The target, hydrogenase maturation factor HypA from Frankiaceae: MHEMGVTTEIVERVSDRLASAAPPGAKVAAVRLEIGRLSGYTAESVRGCFELAAAGTPLEGARLDVTEPAGHGTCRTCGHAVDVADPLATCPSCGGTDLMVQDGQQLRVLGVELAPDAPAANRAGSG

The starting binder, a nanobody of 113 residues: EVQLVESGGGVVQPGGSLRLSCVASRIISRLNPRAWYRQTPGNQRDWLATIESDGITFYADSVKGRFTVSRDNAKNTVYLQMNSLRPEDTALYYCRDNKYDYWGQGTLVTVSS

Here is the predicted structure of the unmutated complex.
């Protein structure tokens, strides 16, 4: 499954980086994810795959905080800038269909929020 | 030679905001992960946030939603935007290069009424 494959890659990448980015034993509370509207993925489909892919990892039980930006494009007919929210969009200025799309196809991690620590693990360093 | 220099600390009232900067010397790669820590007297340094070379951020629970880390790789600089500051945020704030374990000298933030 395309969604499961990319979601598994995201979980693996975040899990690998967590070991060096944060104190040992950290658990993830949330992953902030950007899903461009032209990516072919939806927040709903990725969330379902994320729950499965995160099981047994430091990300188990984490929520997925998703934004779904439109792409940015230029109409080749009239030259105006166009926000492209789906692959069938037309230029709102001239009705043209020939749009040069610059972005909106991305699926990327923006950031990670950690779960609350046990008091001794985070603050106590005295130990 | 000083490798990391923090700045932007100061005195602010509760609820206020400050933006800290950390400039790294040219000998420290612009692609290394950077982290922010803080320390109160008598305690070990507490990790707050890390930003990876590609912009992915990690936040401790204690500061999520209030602090934002960002970077400008062209200037070899990372930032910590601190909002909704509380008296318990009073501390010496340090920048760290996670790959080579270099630390700055720290910049003091005091939140008091």
């Amino acid at each position: 499954m395309h969604e499961m494959g990319v979601t598994t890659e995201i979980v693996e990448r975040v899990s690998d980086r967590l070991a060096s980015a944060a104190p040992p034993g950290a658990k993830v509370a949330a992953v902030r994810l950007e899903i461009g509207r032209l990516s072919g993925y939806t927040a709903e489909s990725v969330r379902g795959c994320f729950e499965l892919a995160a099981a047994g990892t430091p990300l188990e039980g984490a929520r997925l905080d998703v934004t779904e930006p439109a792409g940015h494009g230029t109409c080749r007919t009239c030259g105006h800038a166009v926000d492209v929210a789906d692959p069938l969009a037309t230029c709102p200025s001239c009705g043209g269909t020939d749009l040069m799309v610059q972005d909106g196809q991305q699926l990327r991690v923006l950031g990670v929020e950690l779960a609350p620590d046990a008091p001794a693990a985070n603050r106590a360093g005295s130990g | 030679e000083v490798q990391l220099v923090e700045s932007g600390g100061g005195v602010v009232q509760p609820g206020g905001s400050l933006r800290l900067s950390c400039v790294a010397s040219r000998i420290i790669s612009r692609l290394n992960p950077r982290a922010w820590y803080r320390q109160t007297p008598g305690n070990q340094r507490d990790w707050l946030a890390t930003i990876e070379s590609d912009g992915i951020t990690f936040y401790a629970d204690s500061v999520k939603g209030r602090f934002t880390v960002s970077r400008d790789n062209a200037k070899n600089t990372v930032y910590l935007q601190m909002n909704s500051l509380r008296p318990e945020d009073t501390a010496l704030y340090y920048c760290r290069d996670n790959k080579y374990d270099y630390w700055g000298q720290g910049t003091l933030v005091t939140v008091s009424s």

The site centres on a target helix bearing Arg17, Leu18 and Ala21, and a target strand running from Val109 to Leu114. The binder's CDR2 pairs with that strand through backbone hydrogen bonds and also reaches the helix, with framework residues such as Trp47 alongside.

Numbering is sequential along each chain and follows no antibody scheme. Each mutant is made from the parent sequence, meaning the best binder so far, and is compared with it. All structures and binding outcomes here are computed predictions, with no experimental measurement behind them.

## Arg34→Lys

What's the binding verdict on Arg34→Lys?

Prediction: indifferent, with no real change. Neither side chain at this CDR1 position keeps in contact with the target. New contacts appear elsewhere, including a hydrogen bond from binder Glu52 to target Ser20, but bring no evident benefit. Arg34 stays.

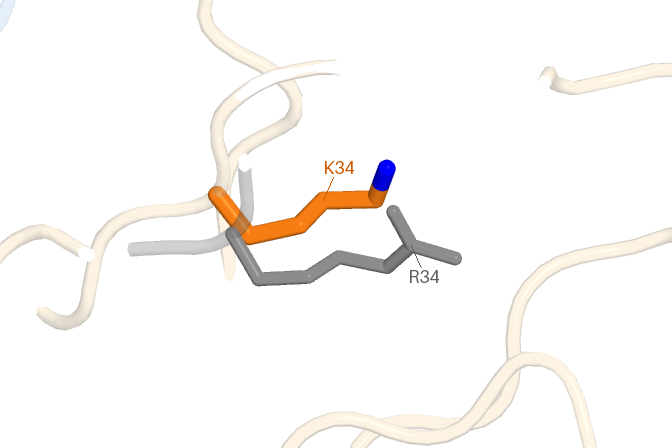
Arg34→Lys, with the old side chain gray and the new one orange; target residues, blue in close-ups, are too distant to appear here. These views use one predicted model apiece and draw its polar contacts as dashes; the text counts only contacts that most of the models share.

## Thr50→Val + Ile56→Thr

Can you tell whether binding gets worse or better with Thr50→Val + Ile56→Thr?

Prediction: far worse, most likely. In the parent sequence, Thr50 hydrogen-bonds to the backbone of target Ala21, and Ile56 rests against target Val109. The mutant cannot be placed reliably on the target. Losing a hydroxyl at 50 or nonpolar surface at 56 could be responsible, and neither edit is kept.

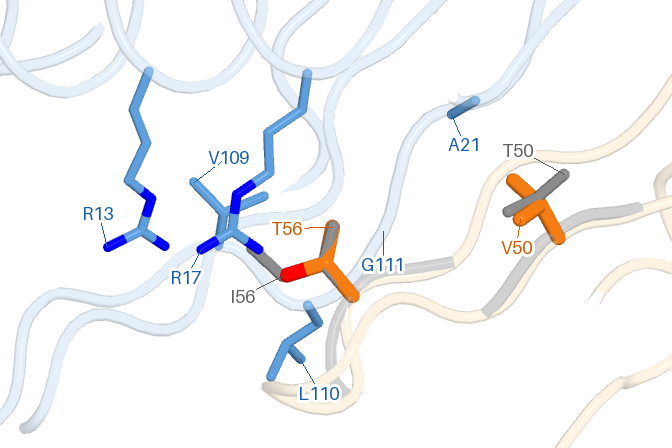
Thr50→Val + Ile56→Thr laid onto the parent's pose, near target Arg17, Ala21 and Val109.

## Tyr100→Thr

Does Tyr100→Thr give better affinity than the parent sequence has?

Prediction: yes, better affinity. A small polar side chain replaces an aromatic ring in CDR3. Neither makes lasting contact with the target, so the contacts do not explain the gain. Thr100 joins the parent sequence.

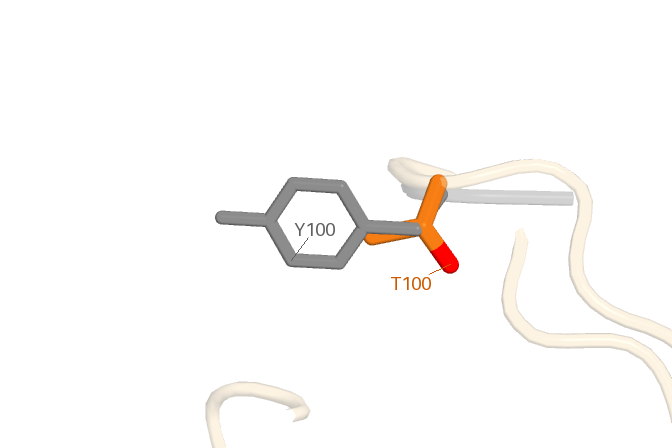
Tyr100→Thr, with no target residue near enough to draw.

## Phe58→Leu + Asn98→Arg

Is Phe58→Leu + Asn98→Arg something we'd regret ordering?

Prediction: probably, as binding gets much worse. Binder Phe58 lies between helix and strand, against target Arg17, Leu18, Ala21 and Val112, while Asn98 in CDR3 only grazes target Ser20 and Ala21. No dependable complex emerges for the mutant. The lost ring is a plausible cause, though this pair cannot separate it from the added arginine. Both edits are dropped.

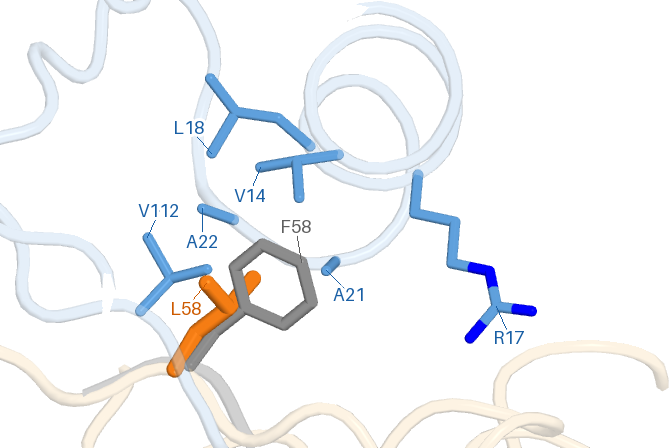
The Phe58→Leu edit laid onto the parent's pose, among target Arg17, Leu18, Ala21 and Val112.

## Glu52→Asp

If the binder carried Glu52→Asp, would its binding get stronger?

Prediction: yes, it would get stronger. Glu52 in CDR2 simply leans on target Arg17, whereas aspartate forms a salt bridge with it. The shorter side chain seems to position the same negative charge better. Binder Asn98 also gains a hydrogen bond to the backbone of target Ser20. Asp52 is carried forward.

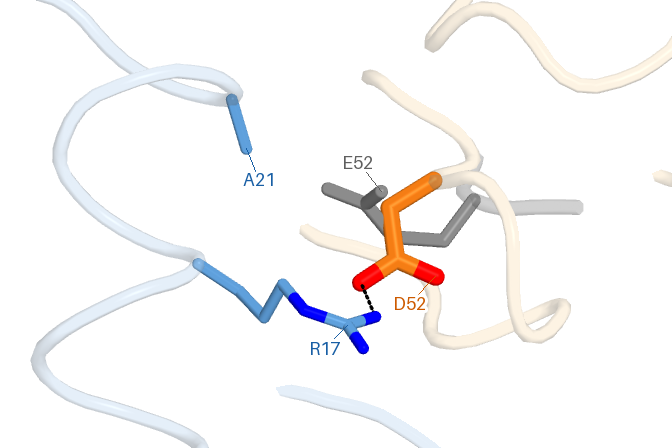
Glu52→Asp beside target Arg17 and Ala21.

## Thr57→Tyr + Tyr59→Met

What's the verdict on Thr57→Tyr + Tyr59→Met?

Prediction: favorable, with stronger binding. Both CDR2 positions keep their backbone pairing with the target strand. Tyr57 gives up threonine's additional hydrogen bond to the backbone of target Leu110 but lies against target Leu110 and Gly111. Elsewhere, binder Asp54 loses a salt bridge to target Arg13.

Glycine leaves room that a ring can cover, which may help, but neither edit can be credited alone. Both enter the parent sequence.

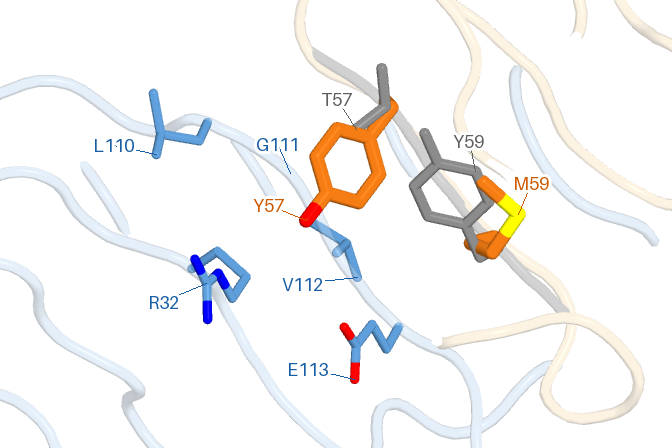
Thr57→Tyr + Tyr59→Met along target Leu110, Gly111, Val112 and Glu113.

## Thr50→Tyr + Phe58→Arg

Would you say binding gets worse or better with Thr50→Tyr + Phe58→Arg?

Prediction: much worse, most likely. The mutant has no convincing bound arrangement. Tyrosine may be too large for threonine's place against target Ala21, and arginine brings a charge to where phenylalanine meets the nonpolar target residues Leu18 and Val112. Either could do the damage, and the parent sequence stands.

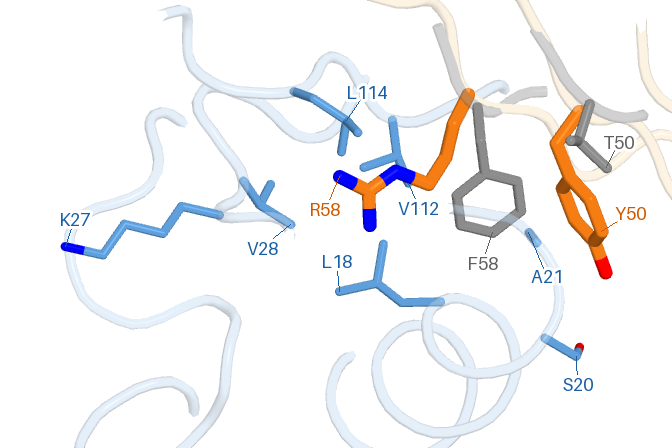
Thr50→Tyr + Phe58→Arg overlaid on the parent's pose, near target Leu18, Ala21, Val112 and Leu114.

## Thr50→Ile

Does Thr50→Ile give this binder better affinity than the parent sequence?

Prediction: no, far poorer affinity. This edit alone leaves the binder's placement uncertain. Threonine both touches target Ala21 and hydrogen-bonds to its backbone, whereas isoleucine is bulkier and has no hydroxyl. We can infer that the spot suits a small hydrogen-bond donor, and Thr50 stays.

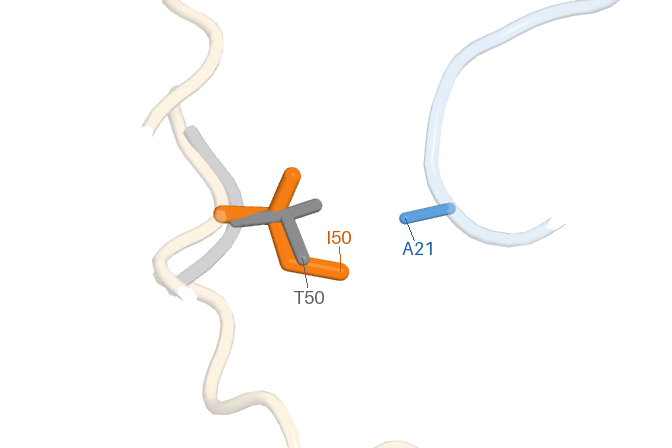
Thr50→Ile next to target Ala21.

## Ile56→His + Tyr57→Val

Would we regret ordering Ile56→His + Tyr57→Val?

Prediction: probably, since binding falls sharply. In the parent sequence, these neighbours cover target Val109, Leu110 and Gly111. Histidine is more polar than isoleucine and valine is much smaller than tyrosine, so that cover may suffer, although the mutant's modelled position is too uncertain to tell. Neither edit is kept.

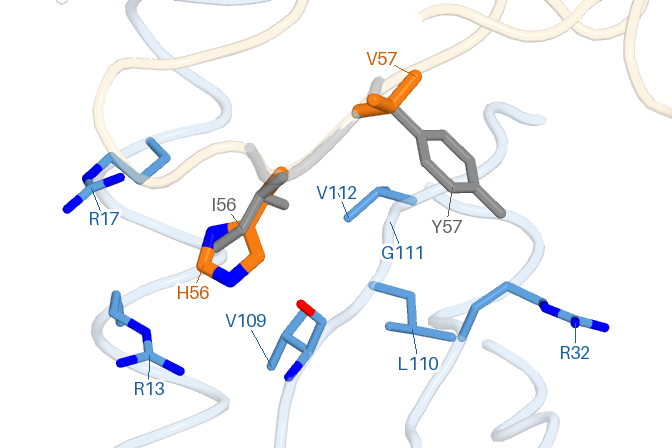
Ile56→His + Tyr57→Val laid onto the parent's pose, by target Val109, Leu110 and Gly111.

## Ile56→Glu + Tyr57→Lys

If the binder carried Ile56→Glu + Tyr57→Lys, would it bind more strongly?

Prediction: no, binding would weaken greatly. Again there is no trustworthy complex to inspect. Charged side chains are costly to remove from water, and the contacts with target Val109, Leu110 and Gly111 probably offer little in return. We cannot divide the blame between the edits, and both are discarded.

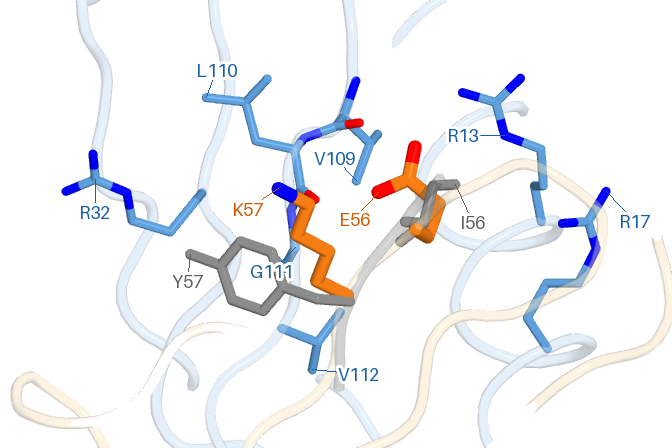
Ile56→Glu + Tyr57→Lys overlaid on the parent's pose, facing target Val109 through Val112.

## Ser53→Asn

What's the binding verdict on Ser53→Asn?

Prediction: indifferent, with no real change. Ser53 in CDR2 has no stable partner on the target, while asparagine reaches target Arg17 with a hydrogen bond. That bond may merely replace one to water, which would leave little net gain. The parent sequence keeps serine.

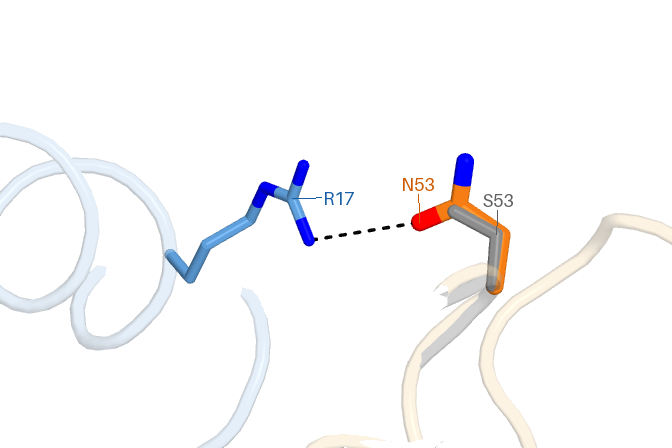
Ser53→Asn beside target Arg17.

## Phe58→Leu

Can you tell whether binding gets worse or better with Phe58→Leu alone?

Prediction: far worse, most likely. Leucine still meets target Leu18, Ala21 and Val112 and adds target Ala22, but no longer reaches target Arg17. Binder Trp47 loses touch with target Ala22, and binder Asn98 loses its bond to target Ser20.

Being hydrophobic is apparently not enough here, and a broad ring may be needed to span helix and strand. Phe58 stays.

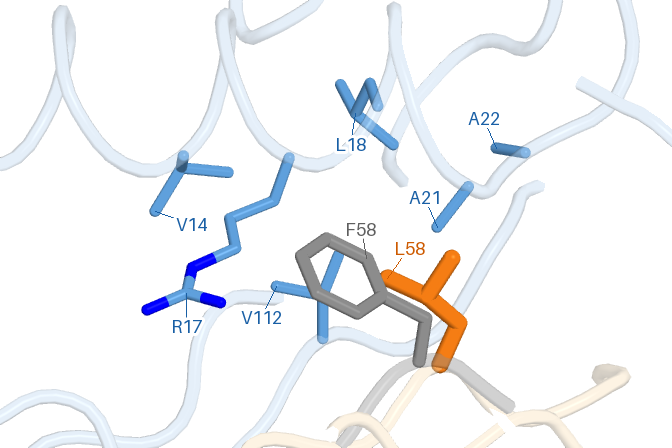
Phe58→Leu among target Arg17, Leu18, Ala21, Ala22 and Val112.

## Met59→Trp

Does Met59→Trp give better affinity than the parent sequence has?

Prediction: no, poorer affinity. Tryptophan preserves the backbone bonds to target Val112 and Leu114 and adds packing against target Arg32 and Gly111 through Glu113. Target Glu113 gains a salt bridge with binder Lys64 but also comes near the like charge of binder Asp61. These mixed changes do not clearly explain the loss. Met59 is retained.

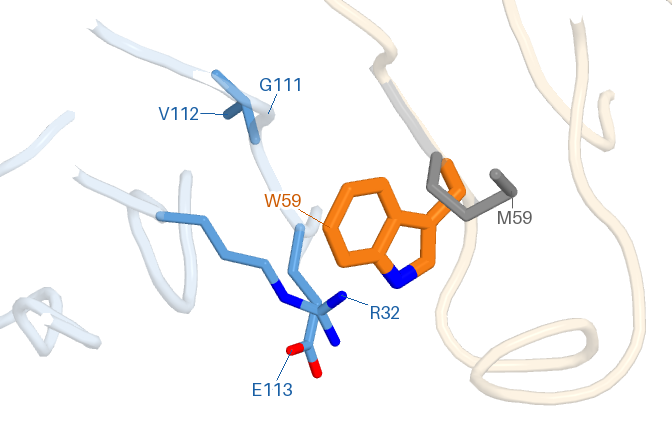
Met59→Trp with target Arg32, Gly111, Val112 and Glu113.

## Asp52→Gln + Ile56→Leu

Is Asp52→Gln + Ile56→Leu an order we'd regret?

Prediction: not really, as binding is about unchanged. Glutamine stays against target Arg17 without the salt bridge, and binder Asn98 loses its bond to target Ser20. Leucine keeps the contact with target Val109 and extends to target Gly111. A loss and a gain may cancel, or both may be small. The parent sequence stands.

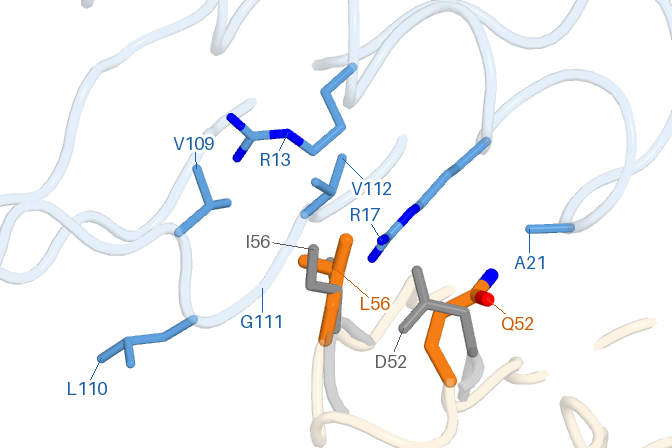
Asp52→Gln + Ile56→Leu near target Arg17, Val109 and Gly111.

## Phe58→Trp

If the binder carried Phe58→Trp, would its binding get stronger?

Prediction: no, it would stay about the same. Tryptophan keeps all of phenylalanine's partners and adds target Val14, consistent with a site that suits aromatic rings. Binder Asp61 and Lys64 again approach target Glu113, so that shift alone is unlikely to explain the Met59→Trp result. Phe58 remains.

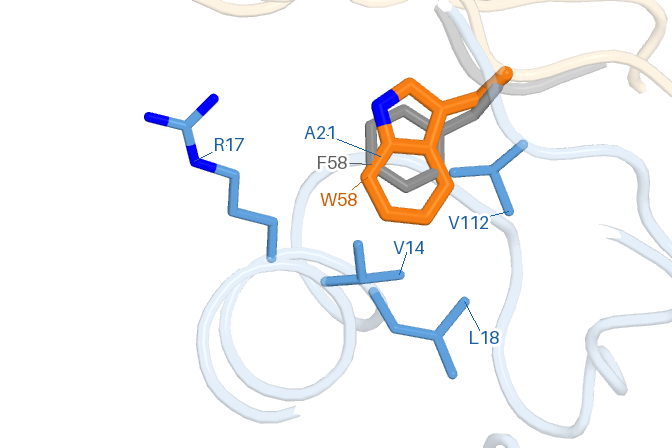
Phe58→Trp among target Val14, Arg17, Leu18, Ala21 and Val112.

## Gly55→Arg

What's the verdict on Gly55→Arg?

Prediction: indifferent, with binding much as before. Glycine and arginine at this CDR2 position both just brush target Leu110. The long charged side chain presumably finds room in the solvent, and the edit is not carried forward.

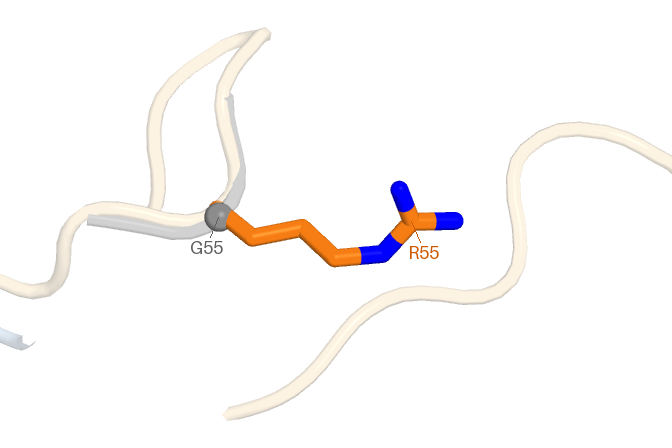
Gly55→Arg, with no target residue close enough to show.

## Thr50→Val + Asp52→Tyr

Does binding get worse or better with Thr50→Val + Asp52→Tyr?

Prediction: far worse, most likely. Valine still touches target Ala21 but cannot make threonine's hydrogen bond. Tyrosine trades the salt bridge to target Arg17 for contact with target Ala21 and a hydrogen bond to target Ser20, whose bond with binder Asn98 disappears.

Since the Gln52 mutant tolerates losing that bridge, suspicion falls on the missing hydroxyl at 50, though the tyrosine may contribute. Both edits are dropped.

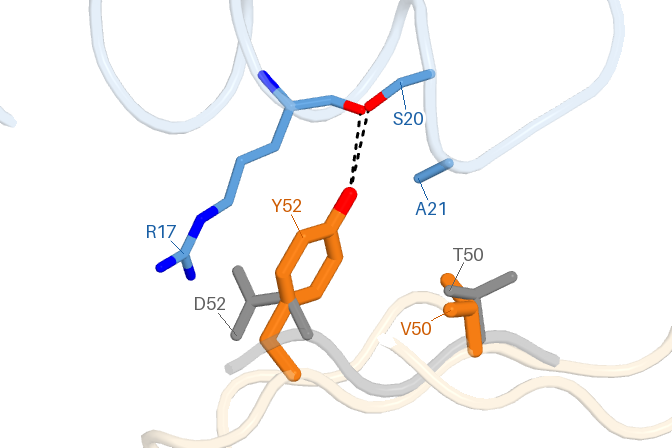
Thr50→Val + Asp52→Tyr beside target Arg17, Ser20 and Ala21.

## Ser53→Leu + Tyr57→Trp

Does Ser53→Leu + Tyr57→Trp give better affinity than the parent sequence?

Prediction: no, about equal affinity. Leucine, like serine, finds no lasting partner. Tryptophan maintains the strand pairing and spreads beyond target Leu110 and Gly111 to target Arg32, Val112 and Glu113. The wider footprint brings the pair no evident advantage, and neither edit is adopted.

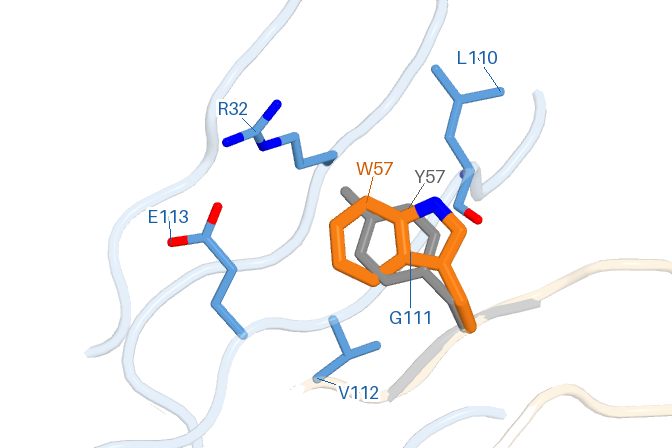
The Tyr57→Trp edit beside target Arg32 and Leu110 through Glu113.

## Ser53→Tyr + Gly55→Phe

Would we regret ordering Ser53→Tyr + Gly55→Phe?

Prediction: probably, as binding gets worse. Tyrosine only skims target Arg17, where serine has no regular contact, and phenylalanine meets target Leu110 as lightly as glycine does. The contacts leave the loss unexplained, though two bulky rings might strain the CDR2 turn. The parent sequence is unchanged.

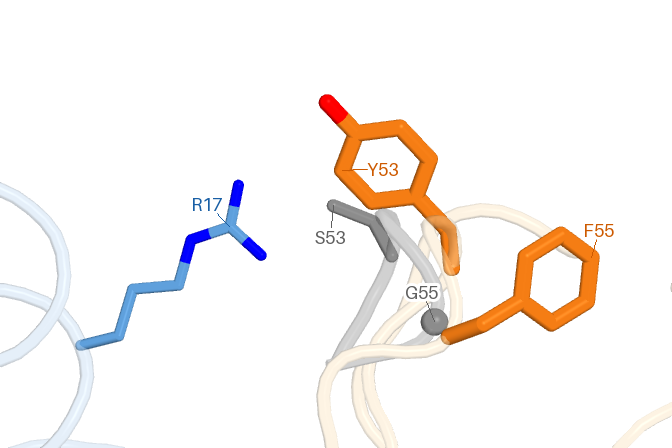
Ser53→Tyr + Gly55→Phe near target Arg17.

## What this target wants

The best design overall: EVQLVESGGGVVQPGGSLRLSCVASRIISRLNPRAWYRQTPGNQRDWLATIDSDGIYFMADSVKGRFTVSRDNAKNTVYLQMNSLRPEDTALYYCRDNKTDYWGQGTLVTVSS

It carries Glu52→Asp + Thr57→Tyr + Tyr59→Met + Tyr100→Thr. It is predicted to bind far better than the starting binder, and its interface is modelled with confidence.

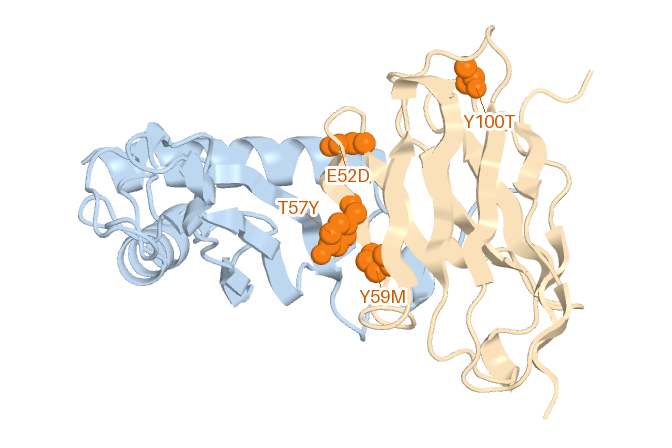
The final complex, with the target pale blue, the binder pale orange and the side chains that differ from the start as orange spheres.

The predictions favor a binder whose CDR2 pairs with the target strand through the backbone of positions 57 and 59, while nearby side chains hold the helix. The clearest preferences are for threonine at 50, small and able to hydrogen-bond to target Ala21, and an aromatic ring at 58, either phenylalanine or tryptophan. Binder Trp47 and Asp54 also take part, though no mutant tests them.

Around that core, the predictions favor aspartate at 52, facing target Arg17, and an aliphatic residue at 56, against target Val109. Tyrosine at 57 does well together with methionine at 59, and tryptophan at 57 appears tolerated, although all the evidence at 56 and 57 comes from paired edits. Threonine at 100 is favored for reasons the contacts do not reveal.

The predictions argue against removing the hydroxyl at 50 or the ring at 58, placing charges at 56 and 57 together, pairing histidine at 56 with valine at 57, putting tryptophan at 59, or adding rings at both 53 and 55. Several mutants gain contacts with no predicted gain in binding, so a larger footprint is not in itself a reason to keep an edit.